# Nanobody variants against a LapB rubredoxin metal binding domain-containing protein

The target was a LapB rubredoxin metal binding domain-containing protein from Candidatus Tectomicrobia, possibly a single domain of it.

Target sequence: MADENLTSPSPLRCPTCGAADQTGDTCRRCRSDLRLLQRLEADRAAELRVLARALVAGQWPEALLAAQYIHTLRQDDMSFRILGVCQLLSGQIETASATYQQHRTEIPPLS

Starting nanobody, numbered sequentially along the chain: QVQLQESGGGLVQPGGSLRLSCAASGTSYNIYLMGWYRQAPGKERELVASILMDFLEYYAESVEGRFTISRDNVKNTLYLQMNSLKPEDTAMYYCRDIYRDSWGQGTQVTVSS

In silico complex, binder last:
């Protein structure tokens, strides 16, 4: 079963106090304004749709650009995997290998 | 050369469920980018859902929350679980290997009282 859903935003963590699972405009614990963070996550979700359209259309360079932007907005397990596969689709095998090694170093699979 | 064979279509009442299968043969996959498309009478073929490897799924807005794409790497089979079916889902459904631009022959889904 795939764990990622392009149409659902990721749960937010308050950058001020660390409280998890934020869904509103303000942190439930410390009342910090979360609107900039929500905008960035919305931009990331929108770019995932751009990526999906490029992939279906076989536009590998456009898919790679979208993957790079998603990765810039926030690095996580999904963004590393997307970037690596888009590098492979674009024929960048050694770059994809480097992305895979960085992924394992920065986002260990289990503890 | 990839050969794709769909199955699992049929006649179902509104609100019902079906699971489509797409068996792939003829090659092993290093890049897995697959999709389900559908074509209703008089309409153009449209993307319903796609999956990249085992981790990135995309759904058309009209089916989001009702359909689930998945794969079985051991059986080399792509699935489409279709729940809460509506008459508007009536179409011929096609499996496609998007990376290799290869199509199956289709399986009919009919949602009718």
């Amino acid at each position: 079963m795939a764990d990622e859903n392009l149409t659902s935003p990721s749960p937010l963590r308050c950058p001020t106090c660390g409280a998890a699972d934020q869904t509103g405009d303000t942190c439930r614990r410390c009342r910090s304004d979360l609107r900039l963070l929500q905008r960035l996550e919305a931009d990331r979700a929108a770019e995932l749709r751009v990526l999906a359209r490029a992939l279906v259309a076989g536009q590998w360079p456009e898919a790679l650009l979208a993957a790079q932007y998603i990765h810039t907005l926030r690095q996580d397990d999904m963004s590393f995997r997307i970037l690596g596969v888009c590098q492979l689709l674009s024929g960048q095998i050694e770059t994809a290998s480097a992305t895979y090694q960085q992924h394992r170093t920065e986002i260990p699979p289990l503890s | 050369q990839v050969q794709l064979q769909e199955s699992g279509g049929g006649l179902v009442q509104p609100g019902g469920s079906l699971r489509l299968s797409c068996a792939a043969s003829g090659t092993s996959y290093n890049i897995y980018l697959m999709g389900w498309y559908r074509q209703a009478p008089g309409k153009e073929r449209e993307l319903v859902a796609s999956i990249l490897m085992d981790f990135l799924e995309y759904y058309a807005e009209s089916v989001e929350g009702r359909f689930t794409i998945s794969r079985d790497n051991v059986k080399n089979t792509l699935y489409l679980q279709m729940n809460s079916l509506k008459p508007e889902d009536t179409a011929m459904y096609y499996c496609r290997d998007i990376y290799r631009d290869s199509w199956g022959q289709g399986t009919q889904v009919t949602v009718s009282s």

All structures and binding effects described here were computed, not measured in a laboratory.

Variant 1. Where methionine stood in place of the binder's Leu52 and aspartate in place of Leu56, predicted affinity fell sharply against the starting design, which served as the reference. Of these CDR2 leucines, Leu52 had rested on target Val85, and Leu56 on target Leu6 and Ile82. The variant could not be placed reliably on the target. A charge among hydrophobic side chains was a plausible cause, but the mutations were not separated.

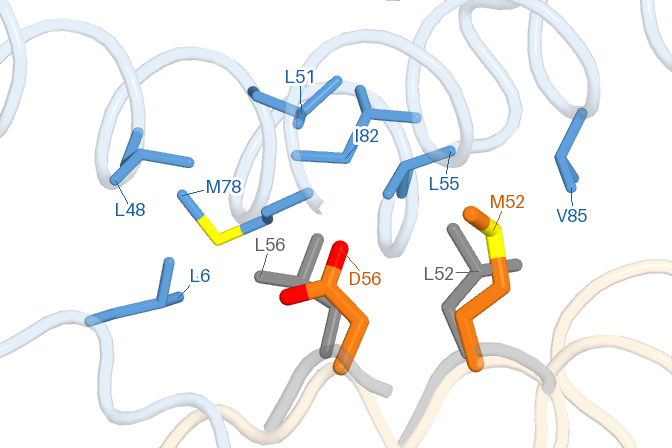
Asp56 and Met52, overlaid on the reference pose near target Leu6, Ile82 and Val85, with old side chains gray, new ones orange and target residues blue. The close-ups each come from a single predicted structure, whose polar contacts are dashed; the description keeps to bonds found in a majority of the models.

Variant 2. Carrying phenylalanine in place of Met53 and histidine in place of Glu57, the binder was about unchanged in predicted binding. The old residues had only grazed target Val85 and Leu6, respectively. Phe53 lay against target Leu55, Val85, Cys86 and Leu89, while His57 hydrogen-bonded to target Asp3 and, backbone to backbone, to Glu4. The pose shifted, however: binder Leu33 lost target Leu55, and binder Leu52 traded Val85 for Ala52 and Leu55. Gains and losses may have cancelled, and neither mutation was kept.

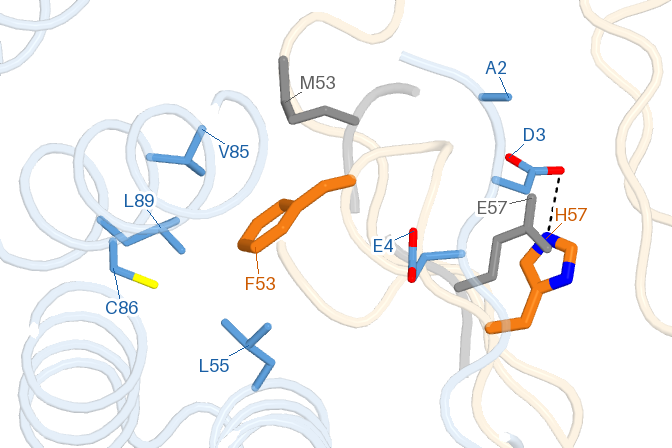
His57 and Phe53 with target Asp3, Glu4, Leu55, Val85, Cys86 and Leu89.

Variant 3. For lysine in place of Leu52, predicted affinity was severely compromised. The leucine had met target Val85, whereas the variant had no dependable binding pose. This hydrophobic helix surface probably offered nothing to compensate a charged group for losing its surrounding water.

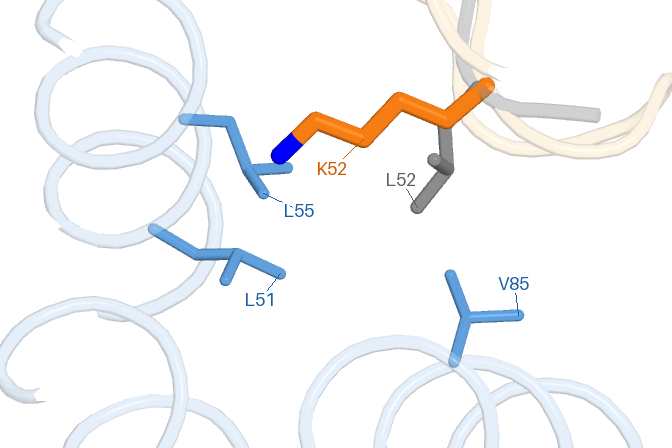
Lys52, overlaid on the reference pose, with target Leu51, Leu55 and Val85.

Variant 4. Much weaker binding was computed for arginine in place of Tyr58, leucine in place of Ile98 and isoleucine in place of Tyr99. Tyr58 had covered target Leu6 and Ala52, while in CDR3, Ile98 had met target Val56 and Tyr99 had met Trp60 and Leu89. The modelled complex was too uncertain to show what replaced these contacts, and no single mutation could be blamed from this variant.

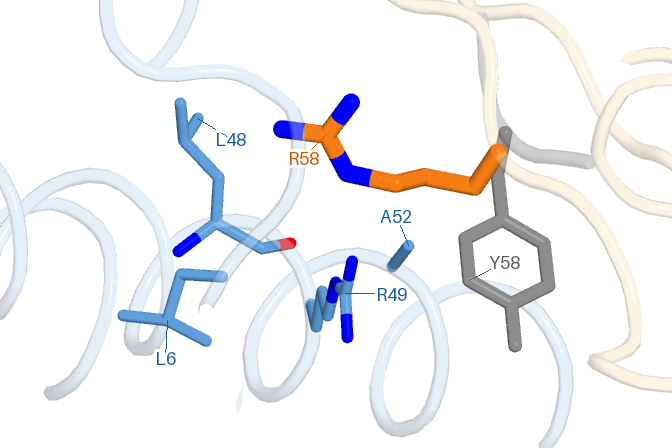
Arg58 with target Leu6, Leu48, Arg49 and Ala52.

Variant 5. Put simply, glutamine in place of Leu33, tyrosine in place of Leu52 and tryptophan in place of Phe55 were predicted to make the binder stick far less tightly. Leu33, in CDR1, had lain against target Leu55 and Trp60, Leu52 against Val85, and Phe55 against Arg81 and Ile82. No reliable pose emerged. Added polarity, added bulk or both could have disturbed these close fits.

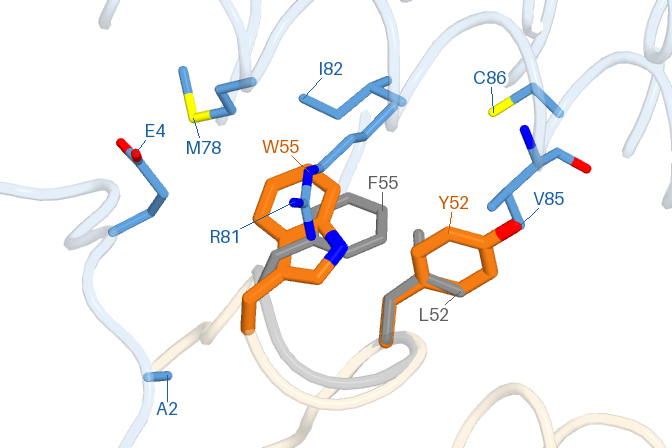
Trp55 and Tyr52, overlaid on the reference pose, with target Met78, Arg81, Ile82 and Val85.

Variant 6. With tyrosine in place of Leu33, phenylalanine in place of Leu52 and tryptophan in place of Phe55, predicted affinity dropped steeply. All three residues grew, and the binder no longer settled convincingly against target Leu55, Trp60, Arg81, Ile82 and Val85. Since the new side chains were largely hydrophobic, crowding was a reasonable explanation.

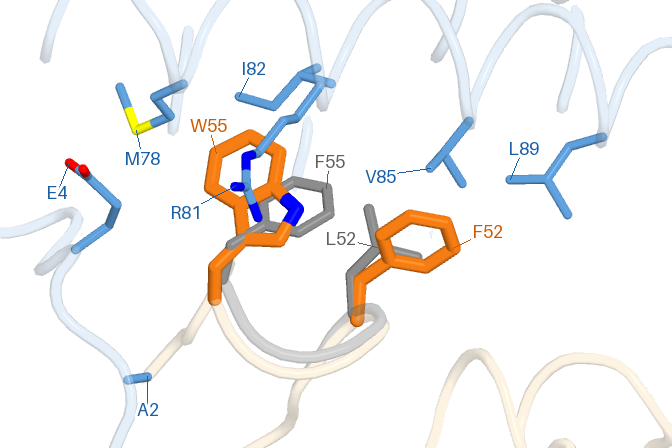
Trp55 and Phe52, overlaid on the reference pose, with target Arg81, Ile82, Val85 and Leu89.

Variant 7. Carrying only phenylalanine in place of Leu33, the binder was greatly impaired in predicted binding relative to the reference. Its position on the target became uncertain. Both side chains are hydrophobic, so the space beside target Leu55 and Trp60 seemed to suit a branched leucine better than a larger, flat ring.

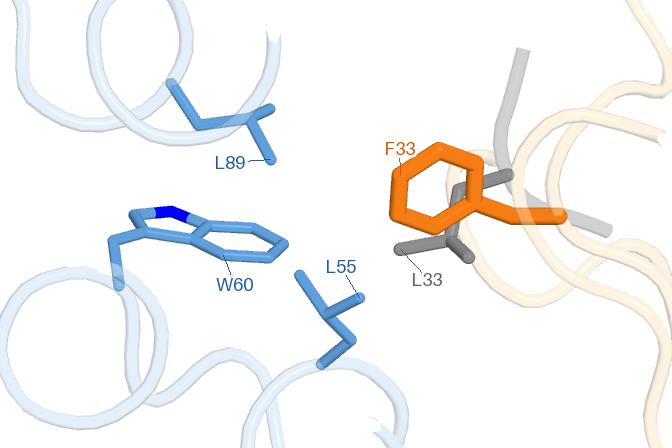
Phe33 with target Leu55, Trp60 and Leu89.

Variant 8. Predicted affinity was heavily compromised for phenylalanine in place of Ser50, tyrosine in place of Leu52 and valine in place of Phe55. Ser50 had only brushed target Val56, while the other two residues had engaged the helix bearing Arg81, Ile82 and Val85. With no trustworthy pose, the effect of enlarging two side chains could not be told from that of shrinking the third.

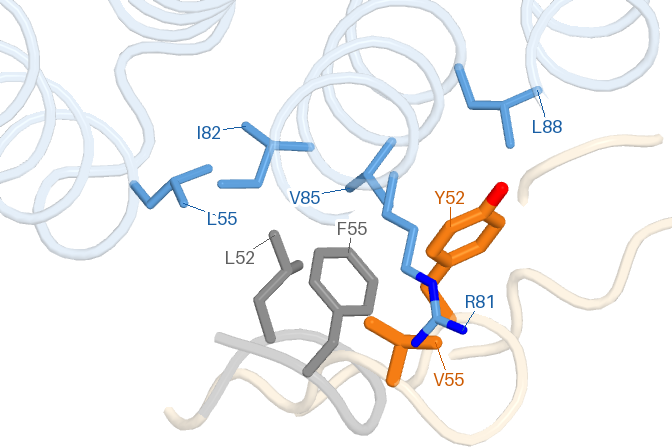
Val55 and Tyr52 with target Leu55, Arg81, Ile82, Val85 and Leu88.

Variant 9. Far weaker binding was computed for arginine in place of Tyr58 alone. The ring that had covered target Leu6 and Ala52 was gone, and the model found no dependable arrangement. A flexible cation was probably a poor substitute, especially near target Arg49 and Arg53. This mutation could by itself have accounted for the loss in variant 4.

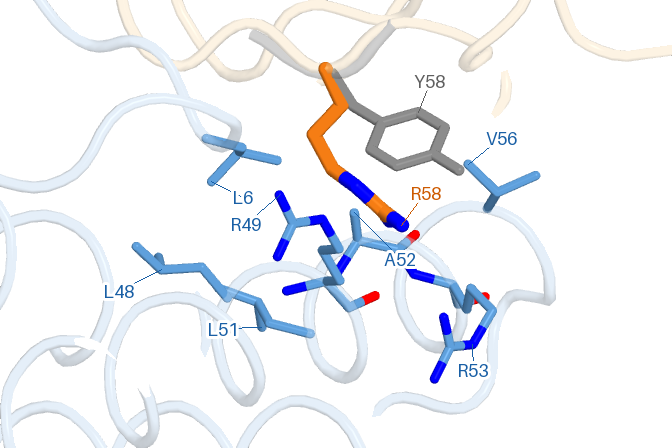
Arg58, overlaid on the reference pose, with target Leu6, Arg49, Ala52 and Arg53.

Variant 10. Serine in place of Leu33 was predicted to make the binder stick less tightly, though the loss was smaller than with phenylalanine. The pose was again unreliable. A small polar residue probably left target Leu55 and Trp60 uncovered, which together with variant 7 suggested a need for a medium-sized hydrophobic side chain.

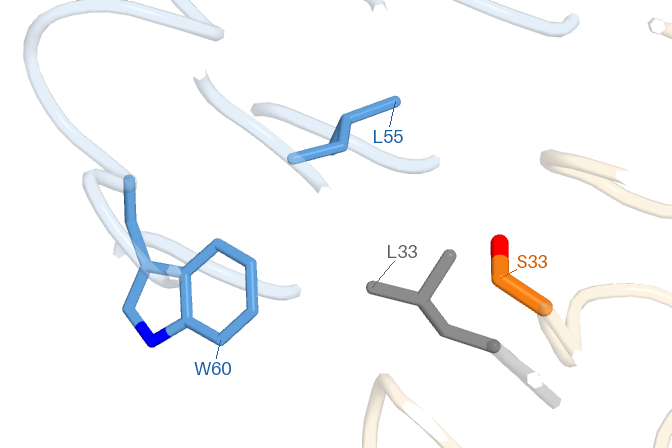
Ser33 with target Leu55 and Trp60.

Variant 11. Where leucine stood in place of Tyr32, threonine in place of Ile98 and lysine in place of Tyr99, predicted affinity climbed. Tyr32 had made no lasting contact, but Leu32 nestled against target Val85, Leu88 and Leu89, as neighbouring Ile31 let go of Leu89. Lys99 kept the tyrosine's contacts with target Trp60 and Leu89 and added a hydrogen bond to the Leu89 backbone, chemistry that suits a long hydrocarbon stem with a polar tip. Thr98 gave up the isoleucine's hold on target Val56 and only skimmed Leu55 and Trp60, while binder Leu52 gained target Leu55. The credit could not be divided, and all three mutations entered the new reference.

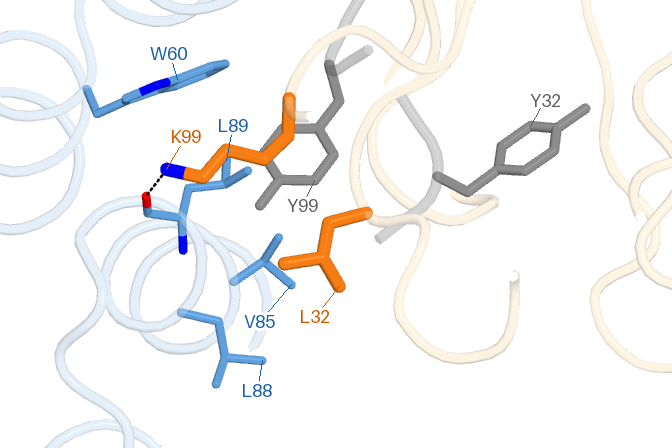
Lys99 and Leu32 with target Trp60, Val85, Leu88 and Leu89.

Variant 12. Carrying tryptophan in place of Phe55, the binder was strongly impaired in predicted binding. In the new reference, Phe55 lay against target Met78, Arg81, Ile82 and Val85 and shared a backbone hydrogen bond with Asp3. Trp55 retained only Arg81 and Ile82, and binder Asp54 lost its salt bridge to Arg81. The larger ring may have pushed this part of CDR2 out of position.

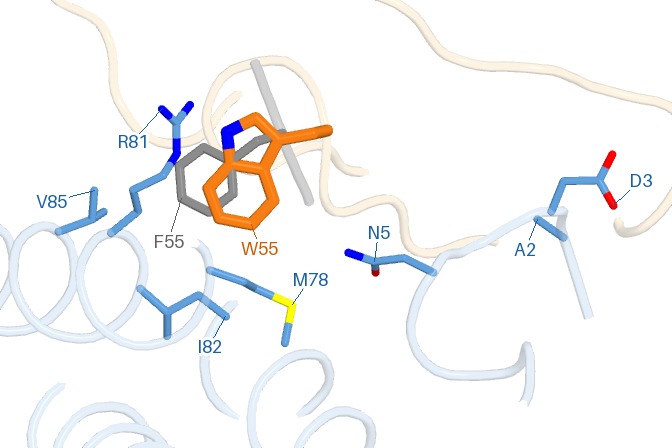
Trp55 with target Asp3, Met78, Arg81, Ile82 and Val85.

Variant 13. For isoleucine in place of Phe55, predicted affinity was essentially unaltered. Like tryptophan, isoleucine kept only target Arg81 and Ile82, so the lost Asp3, Met78 and Val85 contacts could not alone explain variant 12. Here the salt bridge survived and binder Leu56 gained target Leu51, suggesting that a smaller hydrophobic residue was easier to accommodate. The reference kept Phe55.

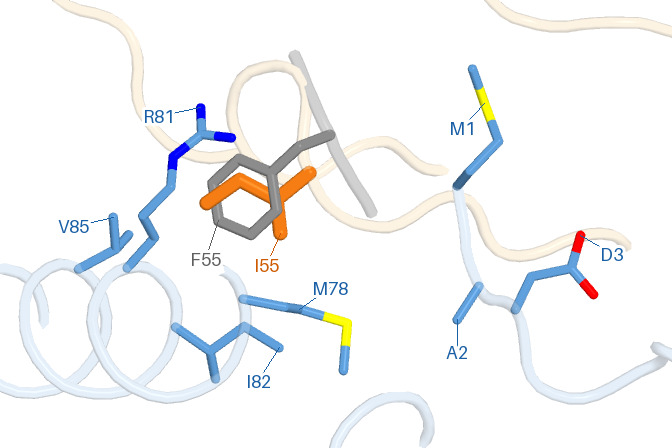
Ile55 with target Asp3, Met78, Arg81, Ile82 and Val85.

Variant 14. Tighter binding was computed for phenylalanine in place of Leu56. The leucine had touched target Leu6 and Ile82, whereas the ring reached Leu48, Leu51, Ala52 and Leu55 while keeping Ile82. It appeared to fill a hydrophobic hollow between the helices, one that would also have been inhospitable to the aspartate of variant 1. This variant became the reference.

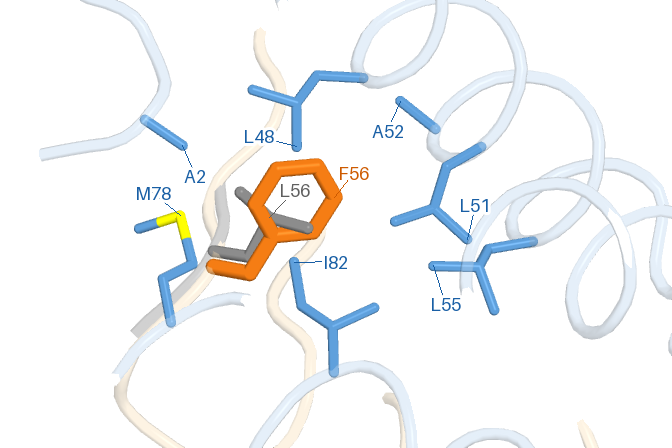
Phe56 with target Leu48, Leu51, Ala52, Leu55 and Ile82.

Variant 15. Together, isoleucine in place of Leu52, tryptophan in place of Tyr58 and leucine in place of Lys99 were predicted to make the binder stick much less tightly. In the reference, Leu52 met target Leu55 and Val85, Tyr58 met Ala52 and Val56, and Lys99 met Trp60 and Leu89. The variant had no credible pose. Altered branching, a bulkier ring and a side chain unable to hydrogen-bond to the Leu89 backbone were all possible causes.

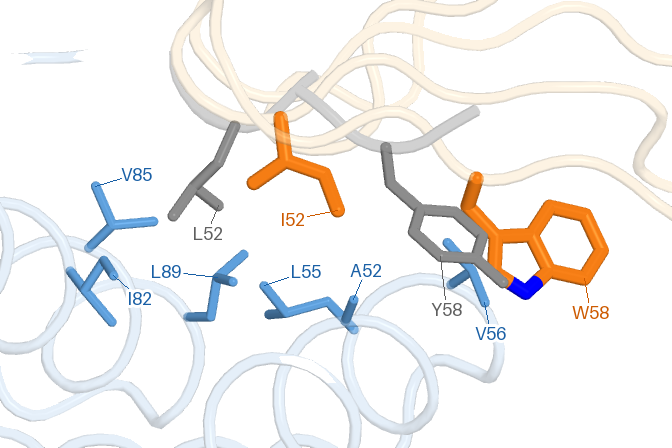
Trp58 and Ile52 with target Ala52, Leu55, Val56 and Val85.

Variant 16. With proline in place of Glu57 and isoleucine in place of Thr98, predicted affinity rose. Glu57 had lacked a stable partner, but Pro57 rested on target Leu6 and may have stiffened CDR2. The restored Ile98, like the threonine, only skimmed target Leu55, Val56 and Trp60, so its contacts explained little. Elsewhere, binder Phe55 gained target Met78, framework Glu64 hydrogen-bonded to target Asn5, and Tyr58 lost target Val56. Both mutations were kept, their separate effects unresolved.

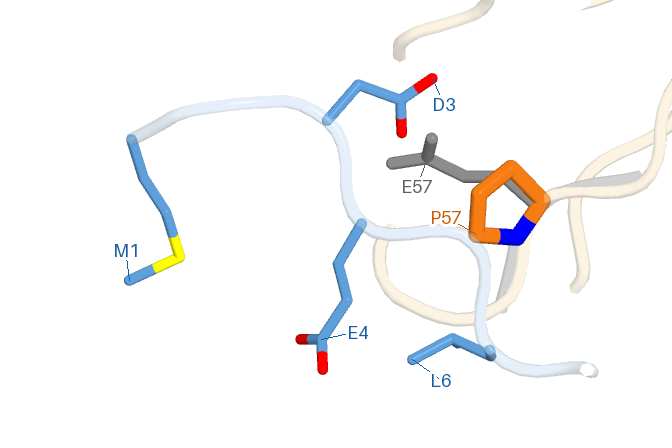
Pro57 with target Asp3, Glu4 and Leu6.

Variant 16 was the best design overall, with a confidently modelled interface and far better predicted binding than the start. It differed from the starting nanobody by Leu32, Phe56, Pro57 and Lys99.

Final sequence: QVQLQESGGGLVQPGGSLRLSCAASGTSYNILLMGWYRQAPGKERELVASILMDFFPYYAESVEGRFTISRDNVKNTLYLQMNSLKPEDTAMYYCRDIKRDSWGQGTQVTVSS

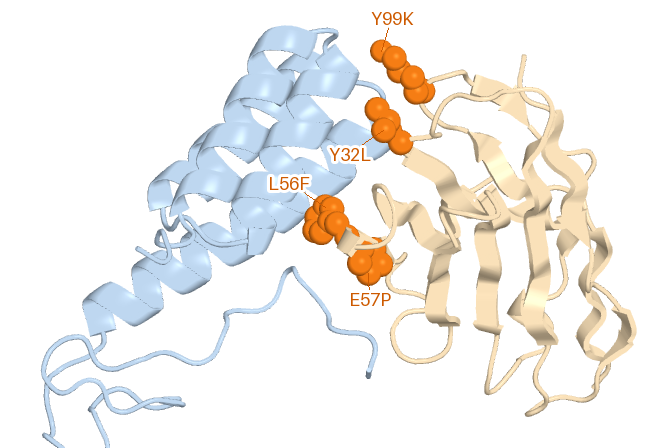
The whole final complex, with the target pale blue, the binder pale orange and side chains that differ from the start as orange spheres.

The predictions favored a binder that covered the target's hydrophobic helix faces with closely sized side chains. Leucines at binder positions 32, 33 and 52 covered target Leu55, Trp60, Val85, Leu88 and Leu89, supported by framework Leu47 on target Val56. Position 56 rewarded a phenylalanine reaching toward target Leu48, Leu51 and Ile82, the only gain traced to a single mutation. Position 55 accepted phenylalanine or isoleucine against target Arg81 and Ile82, and position 58 did best with tyrosine over target Ala52. Proline at 57, beside target Leu6, and lysine at 99, bonded to the backbone of target Leu89, were favored only as parts of combined changes. The predictions argued against positive charge at 52 or 58, either a ring or a small polar residue at 33, and tryptophan at 55.